Designing a minibinder for a Chaetothyriales GST N-terminal domain-containing protein

This site mixes oily side chains with charged ones, so a binder must cover nonpolar surface without leaving buried polar groups unpaired. The target is a GST N-terminal domain-containing protein from Chaetothyriales, and the binder has 63 residues in three helices.

Target sequence: MAEETIFIVYSNSTTLWGQLAYGIRRMSATVAGTPCPALELTHGGLGSSERPEWARAKKEIPVDLKQQHFDEIPSDLKHYIEVNKYEFPCVVGRTTDGRFHMLFADSELPDFVHNPAKFVNTLRKRAVDAGMTWK

Starting binder: PEYEPILARFTEKAEKAETREEKFALFLEMDRTHFKIMSSLKYSPADYKRVDEELIAIFKLIV

In silico complex, binder last:
Amino acid sequence: MAEETIFIVYSNSTTLWGQLAYGIRRMSATVAGTPCPALELTHGGLGSSERPEWARAKKEIPVDLKQQHFDEIPSDLKHYIEVNKYEFPCVVGRTTDGRFHMLFADSELPDFVHNPAKFVNTLRKRAVDAGMTWK
Amino acid sequence: PEYEPILARFTEKAEKAETREEKFALFLEMDRTHFKIMSSLKYSPADYKRVDEELIAIFKLIV
């Protein structure tokens, strides 16, 4: 029986190259797009601490929440993402039977960057629909 | 390992790059390669460290 968990998986790595490359991509916005909308949602970009709006909205999530870079996720989650050809960033739920469920694909996350409360409300609905108890 | 010829090619491109456009294009290729290796289950922690260090060294050629 697995612990119910929600994973927010960032598209940048924790390594020295990953940190450098994220900064270059973000500062080079003329190439188009935010490099990681999940990191914009939770941190607002280059900041080292979470956005106040995210910190408030996060309090409404009763499920274990892991905010991890793609190189930090457990190997079973990495395998799930790889075989299903999902992309980063993404949000994935793990139910008590140990199965993974895609909750937000990379293409959806930009819509929530400016509204963490809406993100959490949508997350609750999708987590419950995937079979999580949300408590 | 399969990434060694790729890194050697990046070094050659870095030595020949002259314009900001060429350098940025090379940076993007290097970042895509880093992601591909780091997201793969077939490489060891030593491979991850080696690739990270070598990409940093190559990047210093184009700054």
């Amino acid at each position: 029986m697995a612990e119910e968990t929600i994973f927010i998986v960032y598209s940048n790595s924790t390594t020295l190259w990953g940190q450098l490359a994220y900064g270059i991509r973000r500062m080079s916005a003329t190439v188009a797009g935010t490099p990681c909308p999940a990191l914009e949602l939770t941190h607002g970009g280059l900041g080292s601490s979470e956005r106040p709006e995210w910190a408030r909205a996060k309090k409404e999530i009763p499920v274990d929440l892991k905010q991890q870079h793609f190189d930090e996720i457990p190997s079973d989650l990495k395998h799930y993402i790889e075989v299903n050809k999902y992309e980063f960033p993404c949000v994935v739920g793990r139910t008590t039977d140990g199965r993974f469920h895609m909750l937000f694909a990379d293409s959806e996350l930009p819509d929530f960057v400016h509204n963490p409360a809406k993100f959490v409300n949508t997350l609750r609905k999708r987590a419950v629909d995937a079979g999580m108890t949300w408590k | 390992p399969e990434y060694e010829p790729i890194l050697a090619r990046f070094t050659e491109k870095a030595e020949k790059a002259e314009t900001r456009e060429e350098k940025f294009a090379l940076f993007l290729e290097m970042d895509r390669t880093h992601f591909k290796i780091m997201s793969s289950l077939k490489y060891s922690p030593a491979d991850y460290k080696r690739v990270d260090e070598e990409l940093i060294a190559i990047f210093k050629l184009i700054v």

Every structure and every effect on binding described here comes from computation, not experiment. Each variant mutates the running best binder, and its mutations carry forward only if it scores above that design.

1. What does F27I+M38A do in helix 2, where Phe27 lies against target Trp17, Ala21, Ile24 and Arg25, and Met38 against target Phe70 and Asp71? Predicted affinity is lower. Ile27 reaches only target Trp17 and Ile24, and Ala38 loses target Asp71. Both smaller side chains probably cover too little surface.

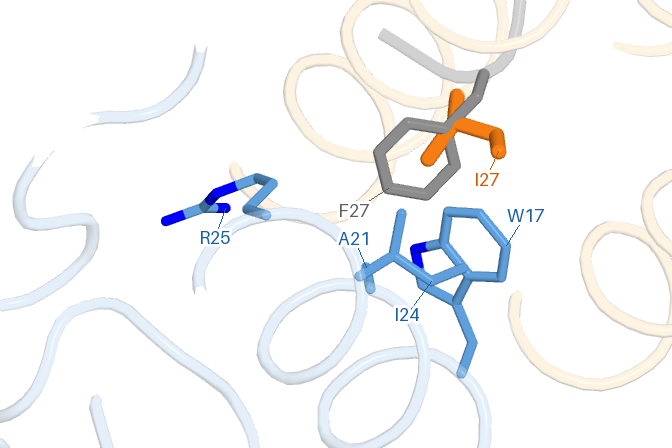
F27I beside target Trp17, Ala21, Ile24 and Arg25, with the old side chain gray, the new one orange and target residues blue. The close-ups each come from a single predicted structure, whose polar contacts are dashed; some don't hold up in repeat predictions, and the text doesn't count them.

2. How does F24Y+F27H fare, changing Phe24, which touches target Ser28, and Phe27 on the target's Trp17 patch? It scores far below the running best. No reliable binding pose emerges; the more polar rings may suit this surface poorly.

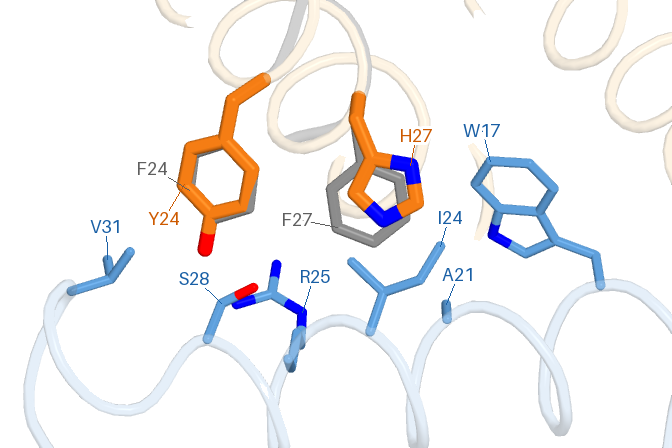
F24Y+F27H laid onto the earlier pose, near target Trp17, Ile24 and Ser28.

3. What follows from L41E+D52T, when loop residue Leu41 touches target Lys78 and His79, and Asp52 in helix 3 hydrogen-bonds to target Thr15 and the Trp17 backbone? Predicted affinity is higher, and both mutations carry forward. Glu41 only grazes target Ser75 and Lys78, while Thr52 rests on target Trp17 without those hydrogen bonds. Burying less charge beside the ring may help, but neither mutation is tested alone.

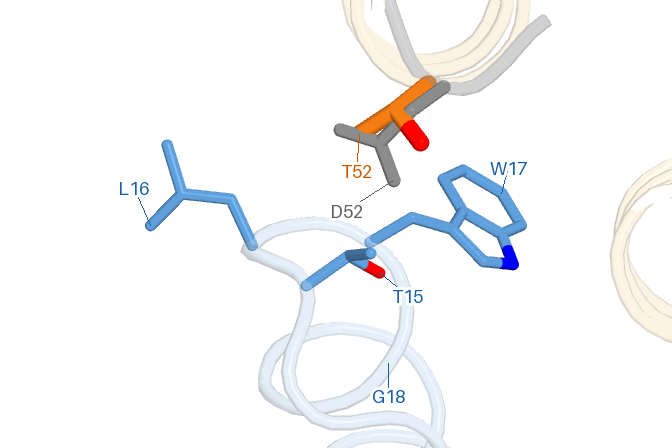
D52T beside target Thr15, Leu16 and Trp17.

4. What about L55V+F59Y in helix 3, where Leu55 contacts target Trp17 and Phe59 covers target Trp17, Leu20 and Ile24? The variant falls far below the running best, with no dependable placement. Shortening one side chain and adding a hydroxyl to the other may disrupt nonpolar packing.

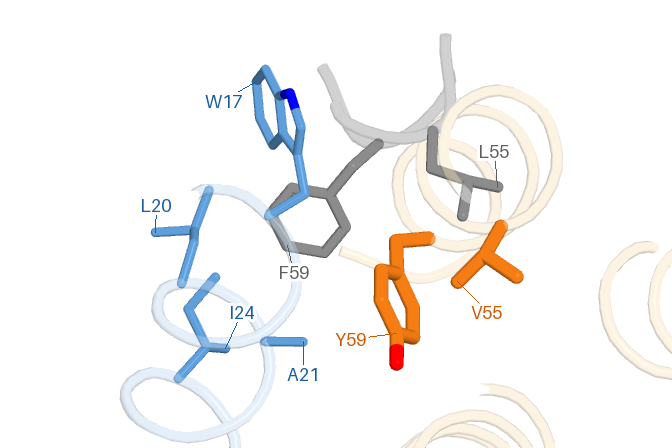
L55V+F59Y near target Trp17, Leu20 and Ile24.

5. How does H34N+E41S compare, given that His34 in helix 2 meets target Thr15 and Trp17, and Glu41 skims target Ser75 and Lys78? Predicted affinity is much lower. Asn34 loses target Thr15, while Ser41 gains hydrogen bonds to target Glu82. These apparently cannot offset losing the histidine ring, the negative charge, or both.

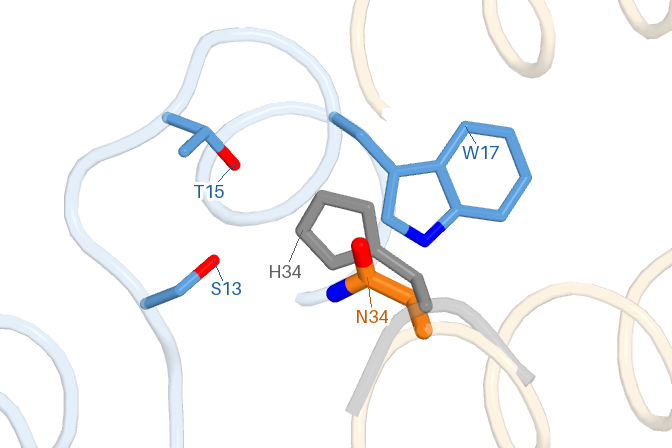
H34N beside target Ser13, Thr15 and Trp17.

6. What happens with F24S+F27A, replacing the rings that touch target Ser28 and Val31 and the target's Trp17 patch, respectively? It scores far below the running best. The binder has no convincing pose, plausibly because so much hydrophobic surface is gone.

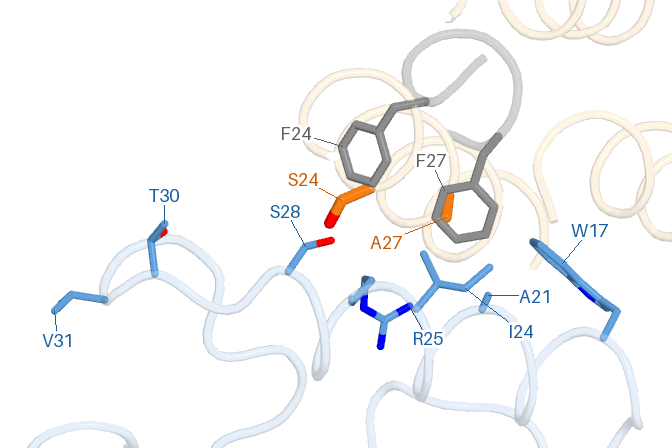
F24S+F27A near target Trp17, Ile24, Ser28 and Val31.

7. And F24A+F27L, which puts aliphatic side chains in place of those same two rings? Again predicted affinity is much lower, and the pose is uncertain. Nonpolar character alone seems insufficient for this pair; size or flatness may matter too.

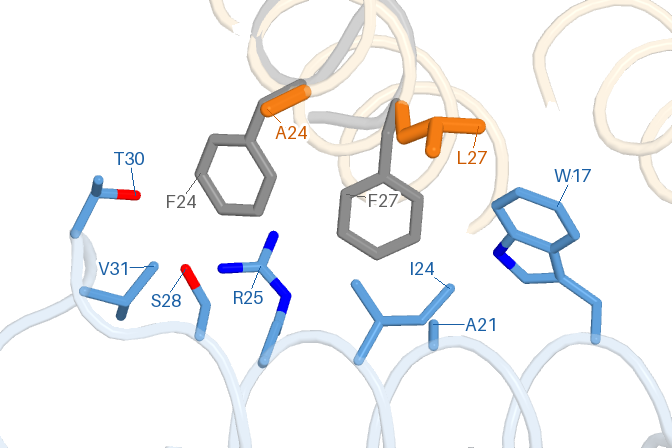
F24A+F27L laid onto the earlier pose, near target Trp17, Ile24 and Ser28.

8. What comes of S39W+F59L, where Ser39 in helix 2 has a backbone hydrogen bond with target Lys78, and Phe59 covers target Trp17, Leu20 and Ile24? This variant scores above the running best and replaces it. Trp39 keeps the backbone bond, nestles among target Phe70, Ile73, Lys78, Ile81, Glu82 and Phe88, and hydrogen-bonds to that glutamate. Leu59 loses target Leu20, which binder Ile56 picks up. The indole probably fills space that serine leaves empty, though Leu59 may also contribute.

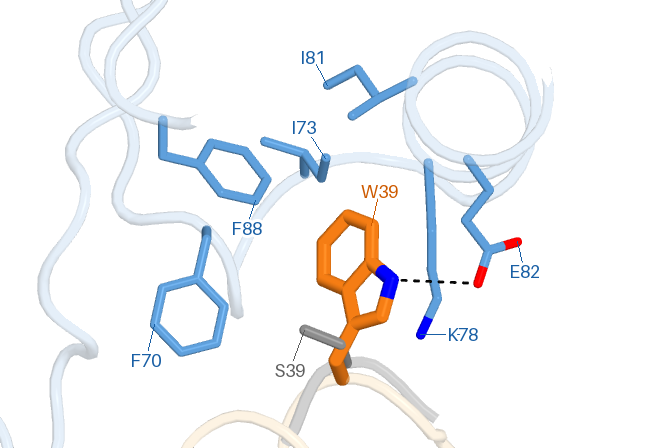
S39W among target Phe70, Ile73, Lys78, Ile81, Glu82 and Phe88.

9. How does D31I+M38I fare in helix 2, where Asp31 hydrogen-bonds to target Trp17 and forms a salt bridge with target Arg25, and Met38 touches target Thr15, Phe70 and Asp71? Predicted affinity is far lower, with no trustworthy pose. Isoleucine cannot make either polar interaction, and its branching may also fit position 38 poorly.

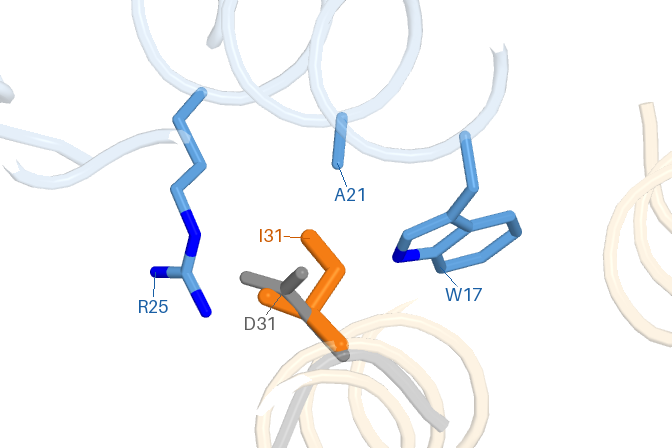
D31I laid onto the earlier pose, beside target Trp17, Ala21 and Arg25.

10. What does F35M+W39G do, when Phe35 in helix 2 touches target Phe70 and Phe88, and Trp39 fills the adjoining pocket? It scores below the running best. Met35 retains only target Phe70, and Gly39 hardly reaches the pocket. Lost aromatic packing likely outweighs a new salt bridge between binder Arg32 and target Glu87.

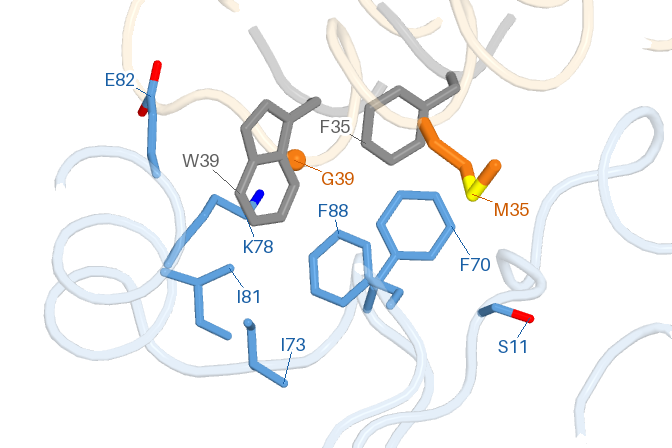
F35M+W39G near target Phe70, Lys78, Glu82 and Phe88.

11. What about D31N+E41P, where Asp31 pairs with target Arg25 and Glu41 now pairs with target Lys78? Predicted affinity is much lower, and the binder's placement is unreliable. Neither replacement can form a salt bridge, a plausible cause, and proline may also strain the loop.

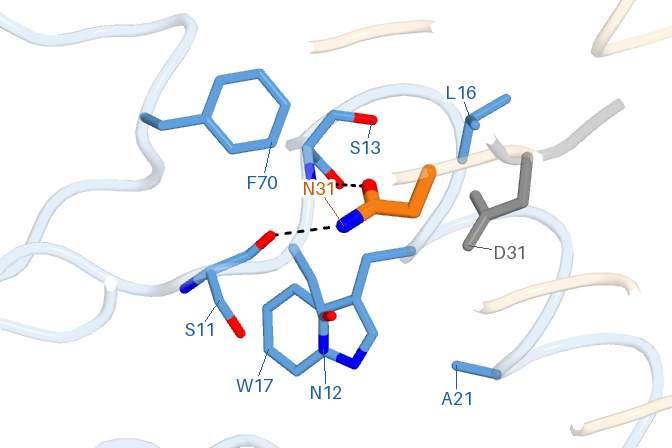
D31N with target Leu16, Trp17, Ala21 and Phe70.

12. How does D31N+I56V compare, altering the partner of target Arg25 along with Ile56, which lies on target Leu16, Trp17 and Leu20 from helix 3? It lands far below the running best, without a credible pose. The recurring loss of Asp31 suggests that its charge matters, although it never changes alone.

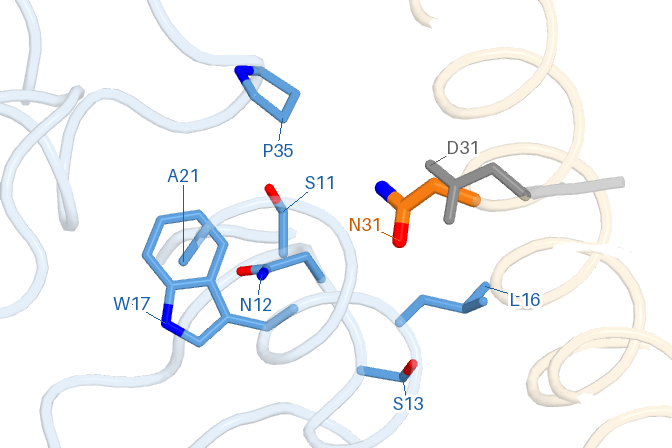
D31N with target Ser13, Leu16, Trp17 and Ala21.

13. What follows from H34N+I56V, when His34 hydrogen-bonds to target Thr15 and, like Ile56, touches target Trp17? Predicted affinity is far lower. The pose shifts, leaving Asn34 brushing target Ser13 and Leu16, and Val56 against target Gln19. Both Asn34 variants fare poorly, so histidine may help seat the binder.

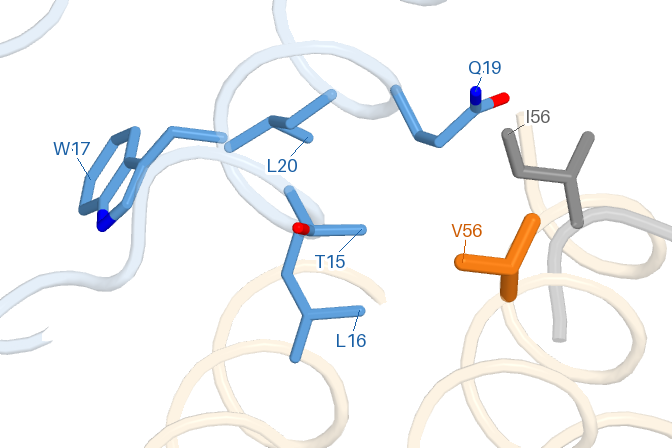
I56V near target Leu16, Trp17, Gln19 and Leu20.

14. What happens with F27Y+L59F, at two positions that both contact target Trp17 and Ile24? The variant scores far below the running best and cannot be placed reliably. Since earlier designs accommodate Phe59, the added hydroxyl at position 27 is the likelier problem, perhaps through crowding.

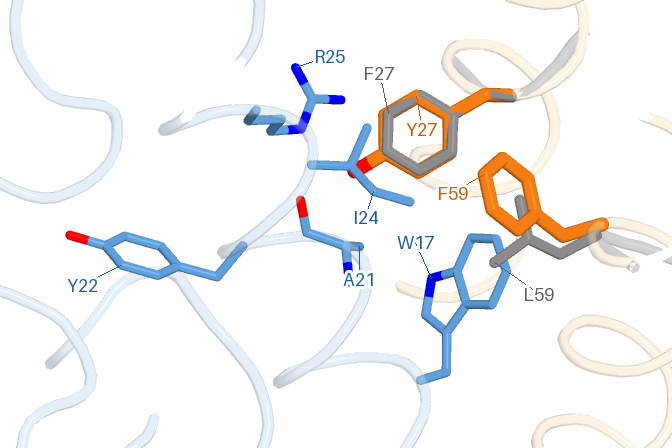
F27Y+L59F laid onto the earlier pose, near target Trp17, Ala21 and Ile24.

15. And M30V+M38R in helix 2, where Met30 leans on target Trp17 and Met38 on target Thr15, Phe70 and Asp71? Predicted affinity is much lower, with no clear pose. Valine is shorter and less suited to helices, while arginine may bring charge into a tight space; either could be responsible.

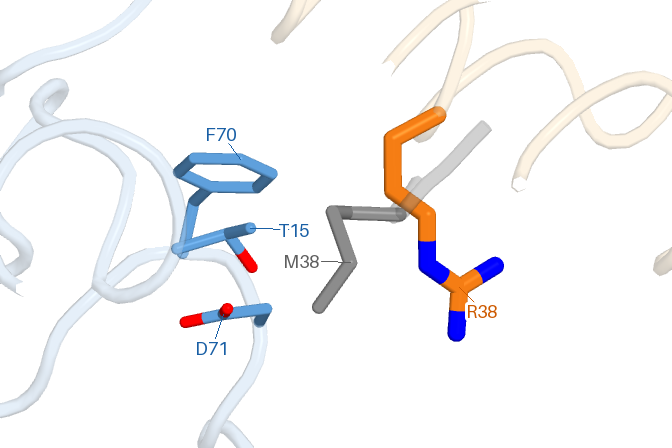
M38R beside target Thr15, Phe70 and Asp71.

16. How does P5K+W39S fare, given that Pro5 in helix 1 has no lasting target contact and Trp39 occupies the pocket by target Phe70 and Ile81? It scores below the running best. Lys5 also makes no lasting contact, and Ser39 merely skims target Phe70 and Lys78. The emptied pocket is the likeliest explanation.

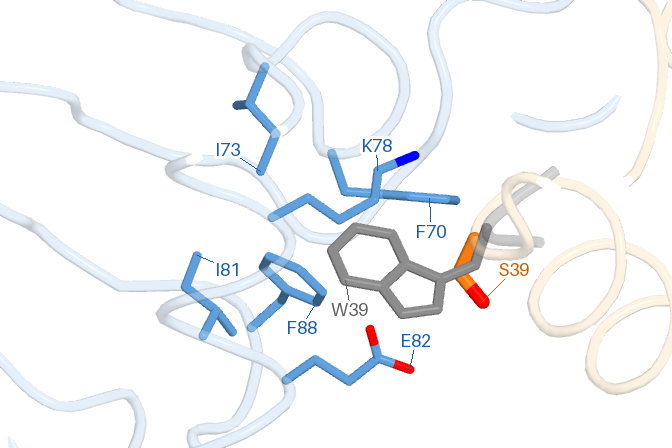
W39S among target Phe70, Lys78, Ile81 and Phe88.

17. What does K49Q+I56V do in helix 3, where Lys49 has no consistent target contact and Ile56 meets target Leu16, Trp17 and Leu20? Predicted affinity is higher, and both mutations are kept. Gln49 stays uninvolved, Val56 holds the same partners, and binder Leu59 gains target Leu20. These contacts do not clearly explain the gain. Valine's acceptance here suggests that D31N and H34N are the main liabilities in variants 12 and 13.

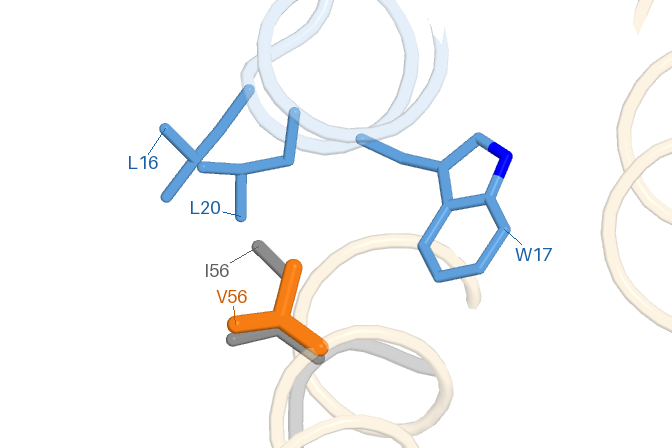
I56V beside target Leu16, Trp17 and Leu20.

18. What comes of F27S+S40A in helix 2, where Phe27 covers the target's Trp17 patch and Ser40 grazes target Lys78? It scores far below the running best. Ala40 keeps that faint contact, but Ser27 scarcely reaches target Trp17, so the missing ring is the probable cause.

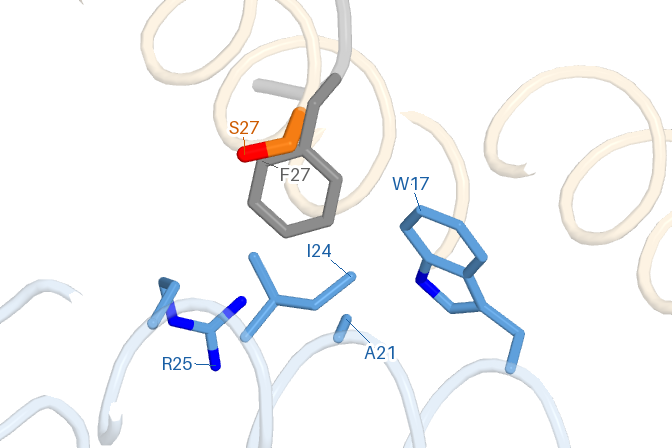
F27S beside target Trp17, Ala21, Ile24 and Arg25.

The overall best is variant 17, carrying S39W+L41E+K49Q+D52T+I56V+F59L. Its predicted affinity is far higher than the starting binder's, and its interface is modelled with confidence.

Final binder: PEYEPILARFTEKAEKAETREEKFALFLEMDRTHFKIMWSEKYSPADYQRVTEELVAILKLIV

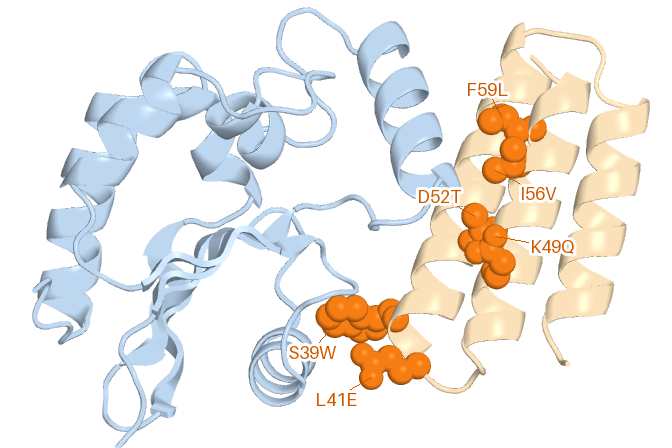
The final complex, with the target pale blue, the binder pale orange and side chains that differ from the start as orange spheres.

The predictions favor a binder that surrounds target Trp17. In helix 2, this means Phe27 for broad nonpolar contact, Met30 alongside, Asp31 to pair with target Trp17 and Arg25, and His34 to hydrogen-bond with target Thr15. Helix 3 completes the enclosure with uncharged Thr52, Leu55, Val56 and Leu59. Around target Phe70, they favor binder Phe35, Met38 and a large Trp39, with Glu41 nearby to pair with target Lys78.

They disfavor smaller or more polar replacements for binder Phe27, loss of charge at 31, asparagine at 34 and tiny side chains at 39. Because every variant carries two mutations, these preferences for single positions remain inferences.